Side-chain choices for a minibinder against a DUF3301 protein

This site posed the problem of covering a long, oily surface while accommodating the polar and charged groups beside it. The target, a DUF3301 domain-containing protein from Pseudomonadota, presented a helical stretch rich in leucine, phenylalanine and tryptophan, together with neighbouring strands. The binder was a 94-residue miniprotein with three helices.

Target sequence: MITPWDLLPFALIGLFVWFWMDSLKTREIALAAARKACERVGHQFLDETVATERTRPARNAEGQLCLRRVYRFEYSDTGDNRHRGAVVMLGRAVDVVQIAGMLELVTSSPTRSRLH

Starting binder sequence: SPPSEWEMEIIVLAAMRALERANGYSDEDYKMALRRDIRILKRIVREGRRILRRMVREAKENGEDTPEIRAYFRAIKHFLDDLEAFIDLLEELL

This is the structural model for those sequences.
Amino acid sequence: MITPWDLLPFALIGLFVWFWMDSLKTREIALAAARKACERVGHQFLDETVATERTRPARNAEGQLCLRRVYRFEYSDTGDNRHRGAVVMLGRAVDVVQIAGMLELVTSSPTRSRLH
Amino acid sequence: SPPSEWEMEIIVLAAMRALERANGYSDEDYKMALRRDIRILKRIVREGRRILRRMVREAKENGEDTPEIRAYFRAIKHFLDDLEAFIDLLEELL
Repeated sequence: MITPWDLLPFALIGLFVWFWMDSLKTREIALAAARKACERVGHQFLDETVATERTRPARNAEGQLCLRRVYRFEYSDTGDNRHRGAVVMLGRAVDVVQIAGMLELVTSSPTRSRLH
Repeated sequence: SPPSEWEMEIIVLAAMRALERANGYSDEDYKMALRRDIRILKRIVREGRRILRRMVREAKENGEDTPEIRAYFRAIKHFLDDLEAFIDLLEELL
């Protein structure tokens, strides 16, 4: 007779395989968003530094249960320094892209040197 | 609206718990089995990280620090990080 305890490991394996495949797809989307954000402001994205910081259950705008993932990355504005940014994913959608070093530069100086 | 894929997986786990309860198994029996499996997964993560550190050290000592080998080590690290995050989610079910 098969007990429920004999089936639990197989259920967990299936859940992990789904979780891992979802994480791979989500990570690619997050990397693309971080790269695009860095390119828009002229910073160099350091893609070898991307790490998963946090994963938690959450609900999207449609009320569906999904996974909220926070990815930390590093970038450089001069090529020889490092600053930290973050990408917050809500399921497969990009929620927030944060580049803290750029915000400090914008708030401390006039914006006379904008392109165009 | 239809449930997400993640909601479907949680529903399956909840259905397993409900079926076990209907067959006279207690919620404590389920949690004991889940704790056992979580302990095994944590051991796998610890041993995997130990093996990864050894592989990185040996590659550096042998002069095999190529971009291809570094990418391979990063892939293993990402897998272990994901497994650890999954364990944290499972602990929320306790």

All structures and effects described here came from a model that predicted the complex and assessed its interface, and none was confirmed by experiment. Each mutant carried one binder substitution and was compared with the incumbent, the best design up to that point.

With E9M, in helix 1, predicted affinity rose. The glutamate had rested against target L15, whereas the methionine only grazed it. Elsewhere, binder E5 gained contact with target F19 and a salt bridge to target R69, and binder Y25 reached target T3. The benefit may have come from removing a charge beside a hydrocarbon side chain, or from those wider adjustments. This mutant became the incumbent.

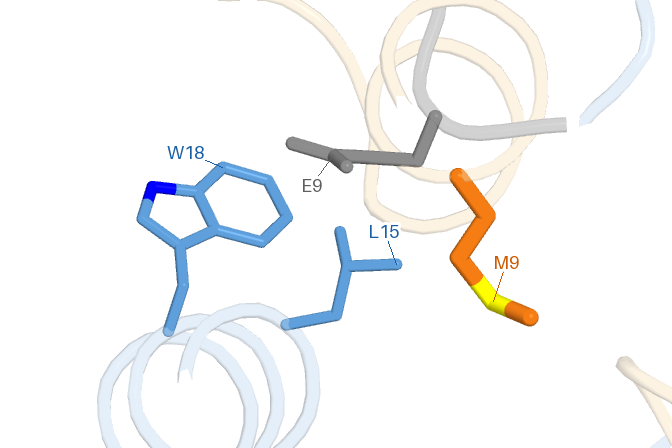
E9M beside target L15 and W18, with the old side chain in gray, the new one in orange and target residues in blue. Only one of the repeated predictions is pictured each time, with dashes for its possible hydrogen bonds; the description keeps to bonds found in a majority of the models.

F79V, in helix 3, left predicted binding about the same. The phenylalanine had lain against target F16 and W20, and the smaller valine reached only W20. Binder D29 also lost touch with target W5. A ring spanning both target aromatics was apparently dispensable, but with no gain from the substitution, the incumbent stayed.

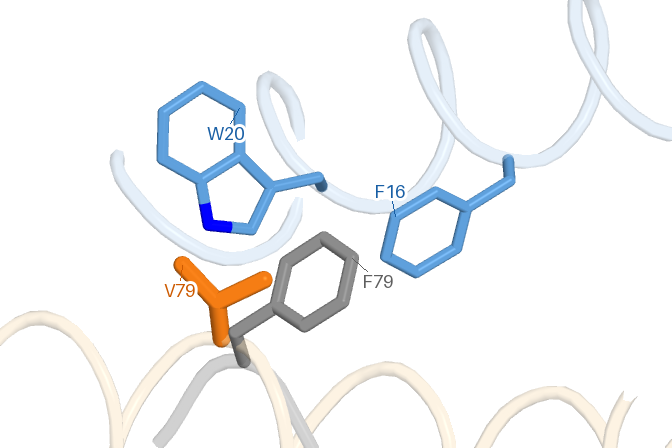
F79V with target F16 and W20.

Y25F, in the loop after helix 1, was computed to be neutral and was not kept. Either ring lay against target T3, P4 and W5. Since the two residues differ only by a hydroxyl, that group probably contributed little here.

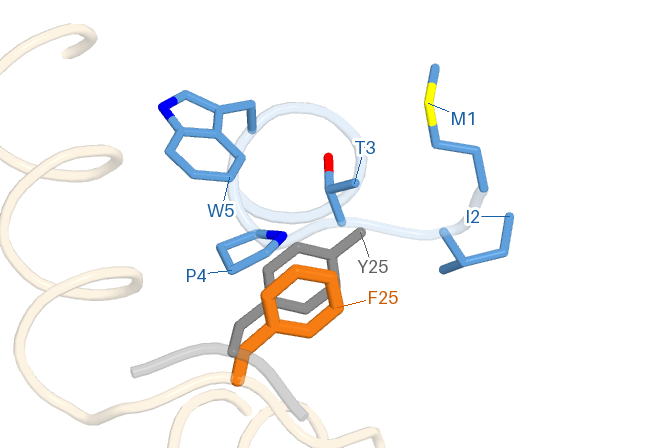
Y25F near target T3, P4 and W5.

Predicted affinity held steady with M32K, in helix 2. The methionine had made no consistent contact with the target, and the lysine merely brushed target W5. A position so peripheral could plausibly accept a charge at little cost. The incumbent kept M32.

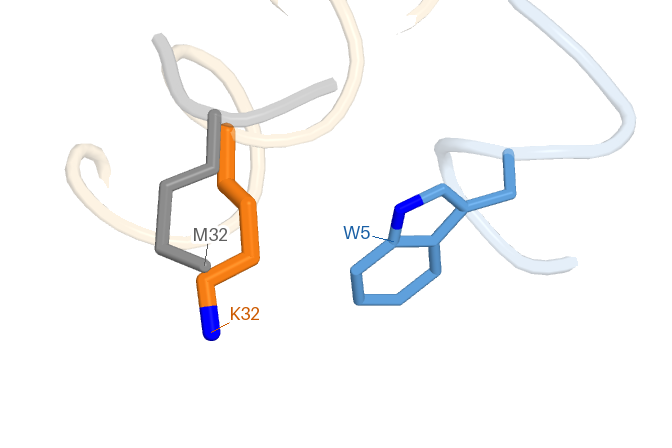
M32K alongside target W5.

E20F, in helix 1, was predicted to stabilize the complex. The glutamate had touched only target P4, while the phenylalanine covered both P4 and W5. Binder L19 and N23 also settled against target P4, although binder Y25 lost target T3 and binder D29 lost target W5. Proline and tryptophan both offer largely nonpolar ring faces, which likely suited an aromatic partner better than a carboxylate that prefers to remain hydrated. The incumbent now carried E9M/E20F.

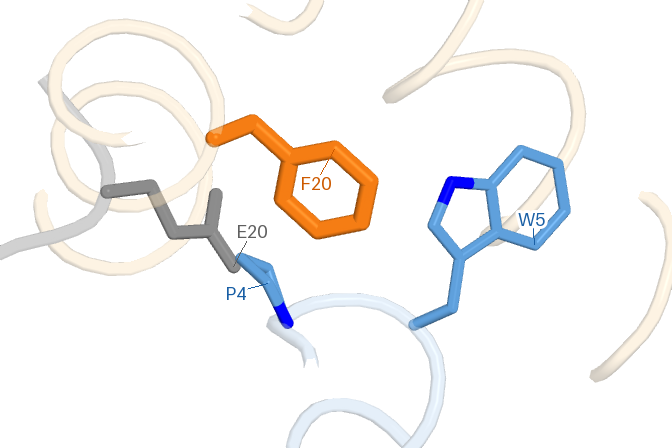
E20F with target P4 and W5.

E7I, near the beginning of helix 1, made no appreciable difference to predicted binding. Isoleucine leaned on target L65 just as glutamate had. The methylene groups of glutamate may already have supplied what this contact needed, so trading an acid for a hydrophobic residue brought no automatic reward. E7 was retained.

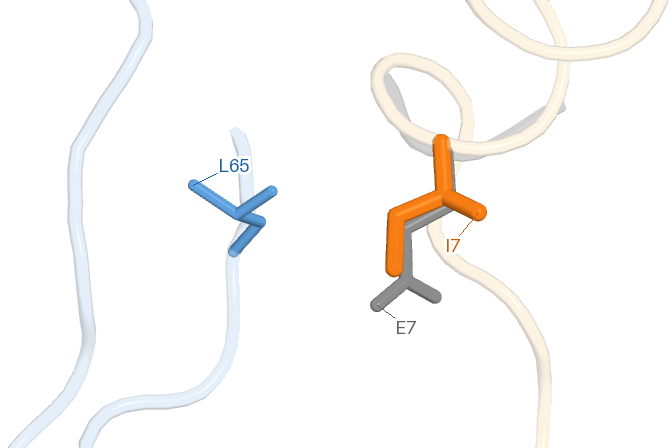
E7I next to target L65.

M32W, in helix 2, was expected to leave affinity essentially unchanged. In this incumbent the methionine skimmed target W5. The tryptophan made fuller contact with it, but binder R36 ceased to pack there. One contact may simply have replaced another, and the mutant was set aside.

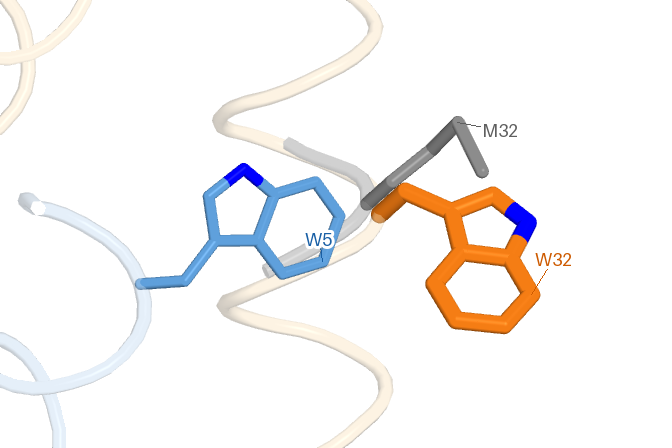
M32W beside target W5.

With L90M, in helix 3, the predicted stability of the complex hardly moved. Both side chains met target L12. Leucine and methionine are nonpolar and similar in volume, which probably made them interchangeable at this spot. The leucine stayed.

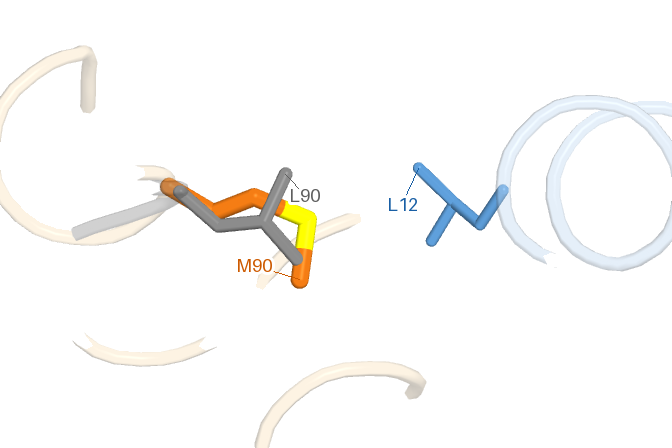
L90M with target L12.

K77G, also in helix 3, was computed to be neither favorable nor unfavorable. The lysine had made only glancing contact with target A51, and glycine had no lasting partner, suggesting that this side chain did little for the interface. Glycine generally weakens helices, however, so the result was no assurance about folding. It was not carried forward.

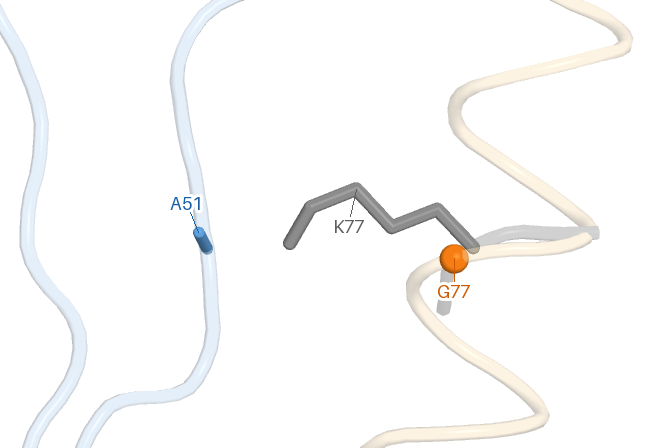
K77G near target A51.

Predicted binding was similar after F86Y, in helix 3. Tyrosine preserved the ring's contacts with target L15, F16 and F19 and added hydrogen bonds to the backbone of target L12 and F16, while binder R36 lost its packing against target W5. A hydroxyl must give up water to bond within an interface, and that cost may have cancelled the gain. F86 remained.

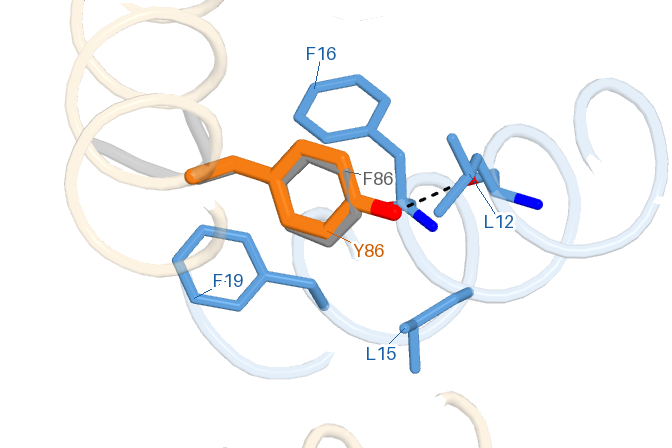
F86Y among target L12, L15, F16 and F19.

With D82L, in helix 3, predicted affinity fell. The aspartate had lain against target W20 and formed a hydrogen bond with target S23. Leucine kept W20 and added target F16, but could not make that bond. Binder H78 also shifted from target R27 to W20, binder R74 stopped packing against target E48, and binder D37 lost target P9. The extra nonpolar contact apparently failed to repay the disruption of this polar edge, and the mutant was rejected.

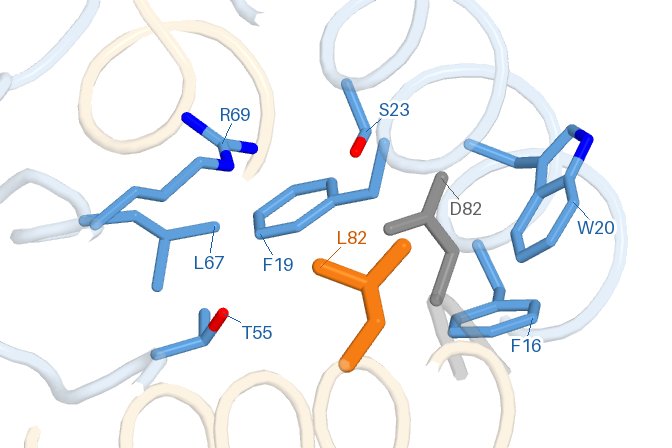
D82L with nearby target residues including F16, W20 and S23.

F79L, in helix 3, had little effect on predicted affinity. Leucine reached both target F16 and W20, as phenylalanine did. Together with the valine mutant, this suggested that the position needed no specifically aromatic interaction. The incumbent was unchanged.

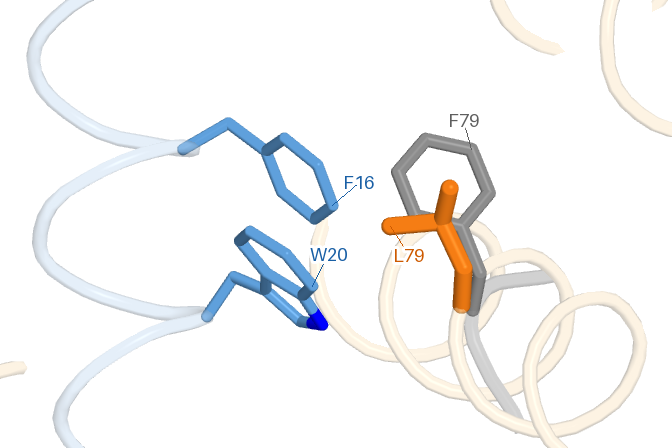
F79L beside target F16 and W20.

R36A, in helix 2, was predicted to leave the complex about as stable as before. The arginine had lain along target W5 and donated a hydrogen bond to its backbone, whereas alanine made no persistent contact. Those interactions seemed to have little net value, perhaps because immobilizing a long, flexible side chain has its own cost. R36 was kept.

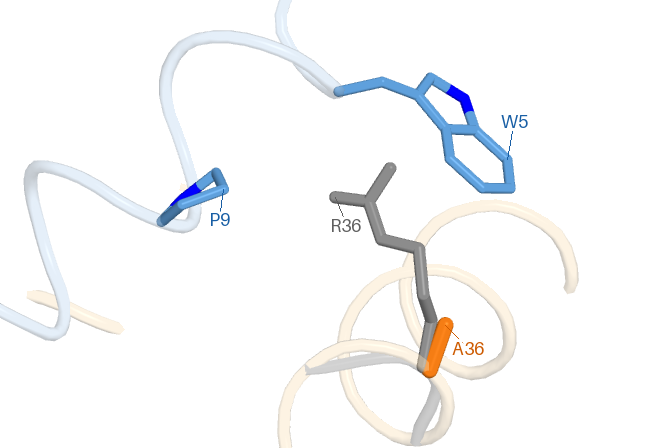
R36A near target W5 and P9.

L89I, late in helix 3, was expected to reduce affinity. Both isomers contacted target F19, P57 and L67, so their immediate partners did not explain the difference. Elsewhere, binder S4 lost its hydrogen bond to the backbone of target L65. Isoleucine branches closer to the main chain, and its shape may have altered how the binder sat against the strands. The incumbent retained leucine.

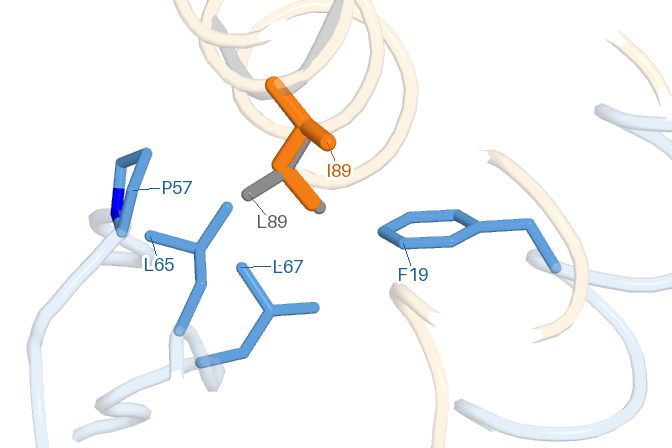
L89I with target F19, P57, L65 and L67, the old binder superimposed on the new pose.

F79Y, in helix 3, gave predicted binding on a par with the incumbent and was not adopted. Tyrosine maintained the contacts with target F16 and W20, and its hydroxyl found no new target partner. Every residue tried here touched target W20, which may have been all that the position required.

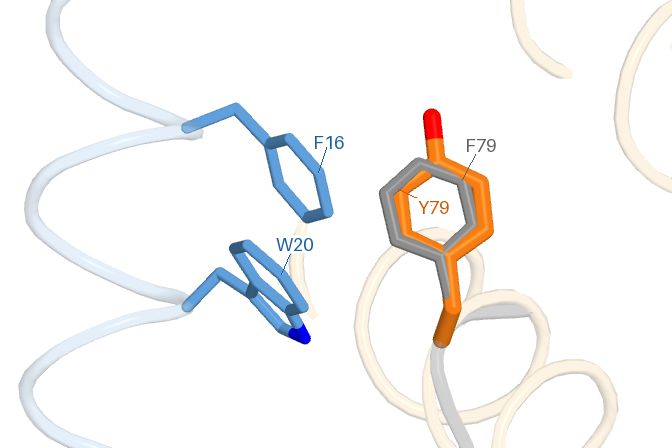
F79Y alongside target F16 and W20.

E5P, at the start of helix 1, was computed to be favorable. Both residues contacted target W18, F19, D22 and L67. The glutamate had formed a salt bridge with target R69, but had also placed its negative charge close to target D22. Proline removed both interactions, and binder R74 gained a salt bridge to target E48 and a hydrogen bond to its backbone. Proline is well tolerated in a helix's first turn, and its compact, uncharged ring plausibly preserved the packing without the repulsion. The incumbent became E5P/E9M/E20F.

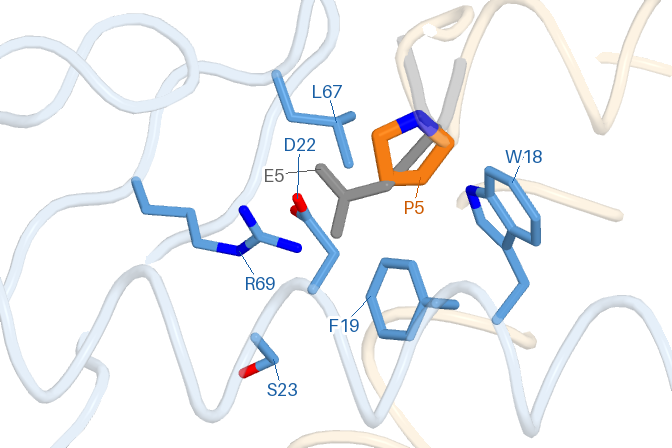
E5P among target W18, F19, D22, L67 and R69.

With P5R, at that same position, predicted binding was far weaker. Arginine formed a salt bridge with target D22 and still touched target W18, but lost proline's contacts with target F19 and L67. Binder M8 also parted from target L15, and the salt bridge between binder R74 and target E48 disappeared, although binder W6 gained target C66. A snug nonpolar fit therefore seemed to matter more here than complementary charge. Proline stayed.

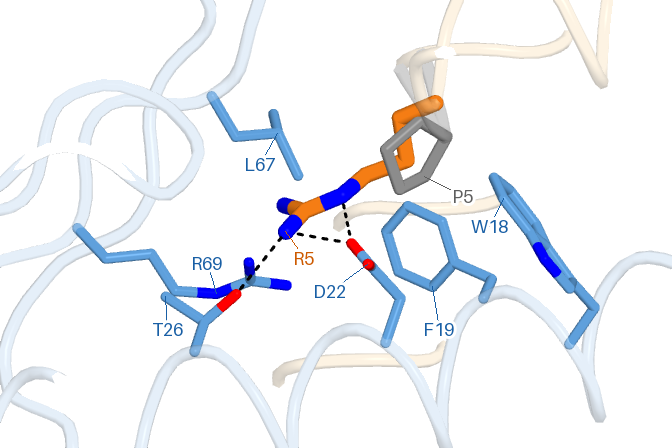
P5R with target W18, F19, D22, L67 and R69.

N23R, at the far end of helix 1, was computed to have little effect. Arginine kept asparagine's contact with target P4 and added a hydrogen bond to the backbone of target I2. So near the end of the target chain, that bond may have competed poorly with water. The substitution was not retained.

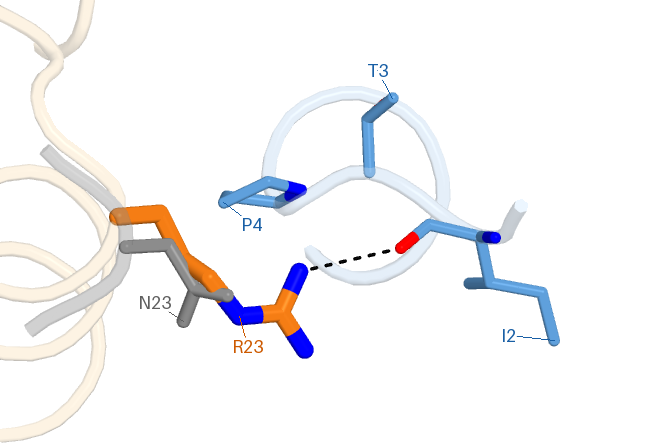
N23R beside target I2, T3 and P4.

Predicted affinity stayed level with N23W. Tryptophan extended the contact from target P4 alone to M1, I2 and T3 as well, while binder R74 lost its hydrogen bond to the backbone of target E48. Covering a possibly mobile terminus may have been worth little, or the distant loss may have offset it. The incumbent stood.

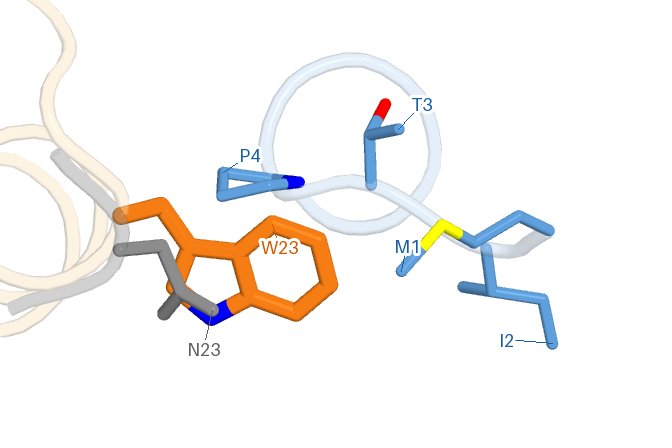
N23W with target M1, I2, T3 and P4.

The best design in the series was E5P/E9M/E20F, whose predicted binding was far stronger than that of the starting binder and whose interface was modelled with confidence.

Final binder sequence: SPPSPWEMMIIVLAAMRALFRANGYSDEDYKMALRRDIRILKRIVREGRRILRRMVREAKENGEDTPEIRAYFRAIKHFLDDLEAFIDLLEELL

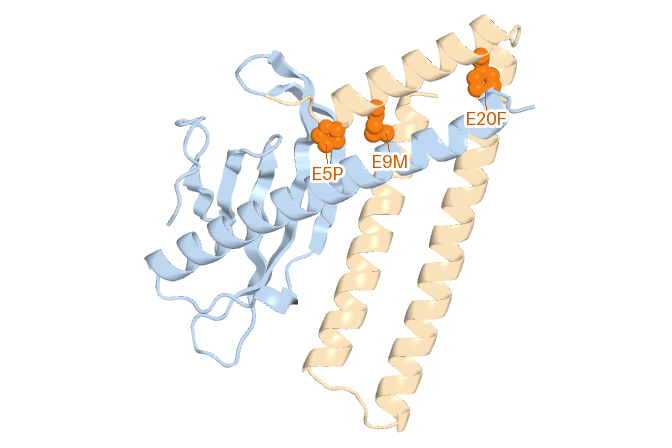
The whole final complex, with the target in pale blue, the binder in pale orange and the side chains of E5P/E9M/E20F as orange spheres.

Overall, the predictions favored a nonpolar face on binder helix 1: a compact proline at position 5 against target W18, F19 and L67, methionine rather than glutamate at 9 beside target L15, and an aromatic ring at 20 against target P4 and W5. On helix 3 they favored leucine over isoleucine at 89, against target F19, P57 and L67, and an aspartate at 82 able to hydrogen bond with target S23. Binder W6, M16 and L83 also supplied nonpolar contacts, and binder R74 and E92 paired with target E48 and R56 respectively, but these positions were never varied.

Binder positions 7, 23, 25, 32, 36, 77, 79, 86 and 90 tolerated the substitutions tried without a predicted gain, even when new contacts appeared. The choices to avoid, according to the predictions, were glutamate at 5, 9 or 20, leucine in place of the polar contact at 82, the earlier branching of isoleucine at 89 and, above all, arginine at 5, where a salt bridge came at the expense of hydrophobic packing.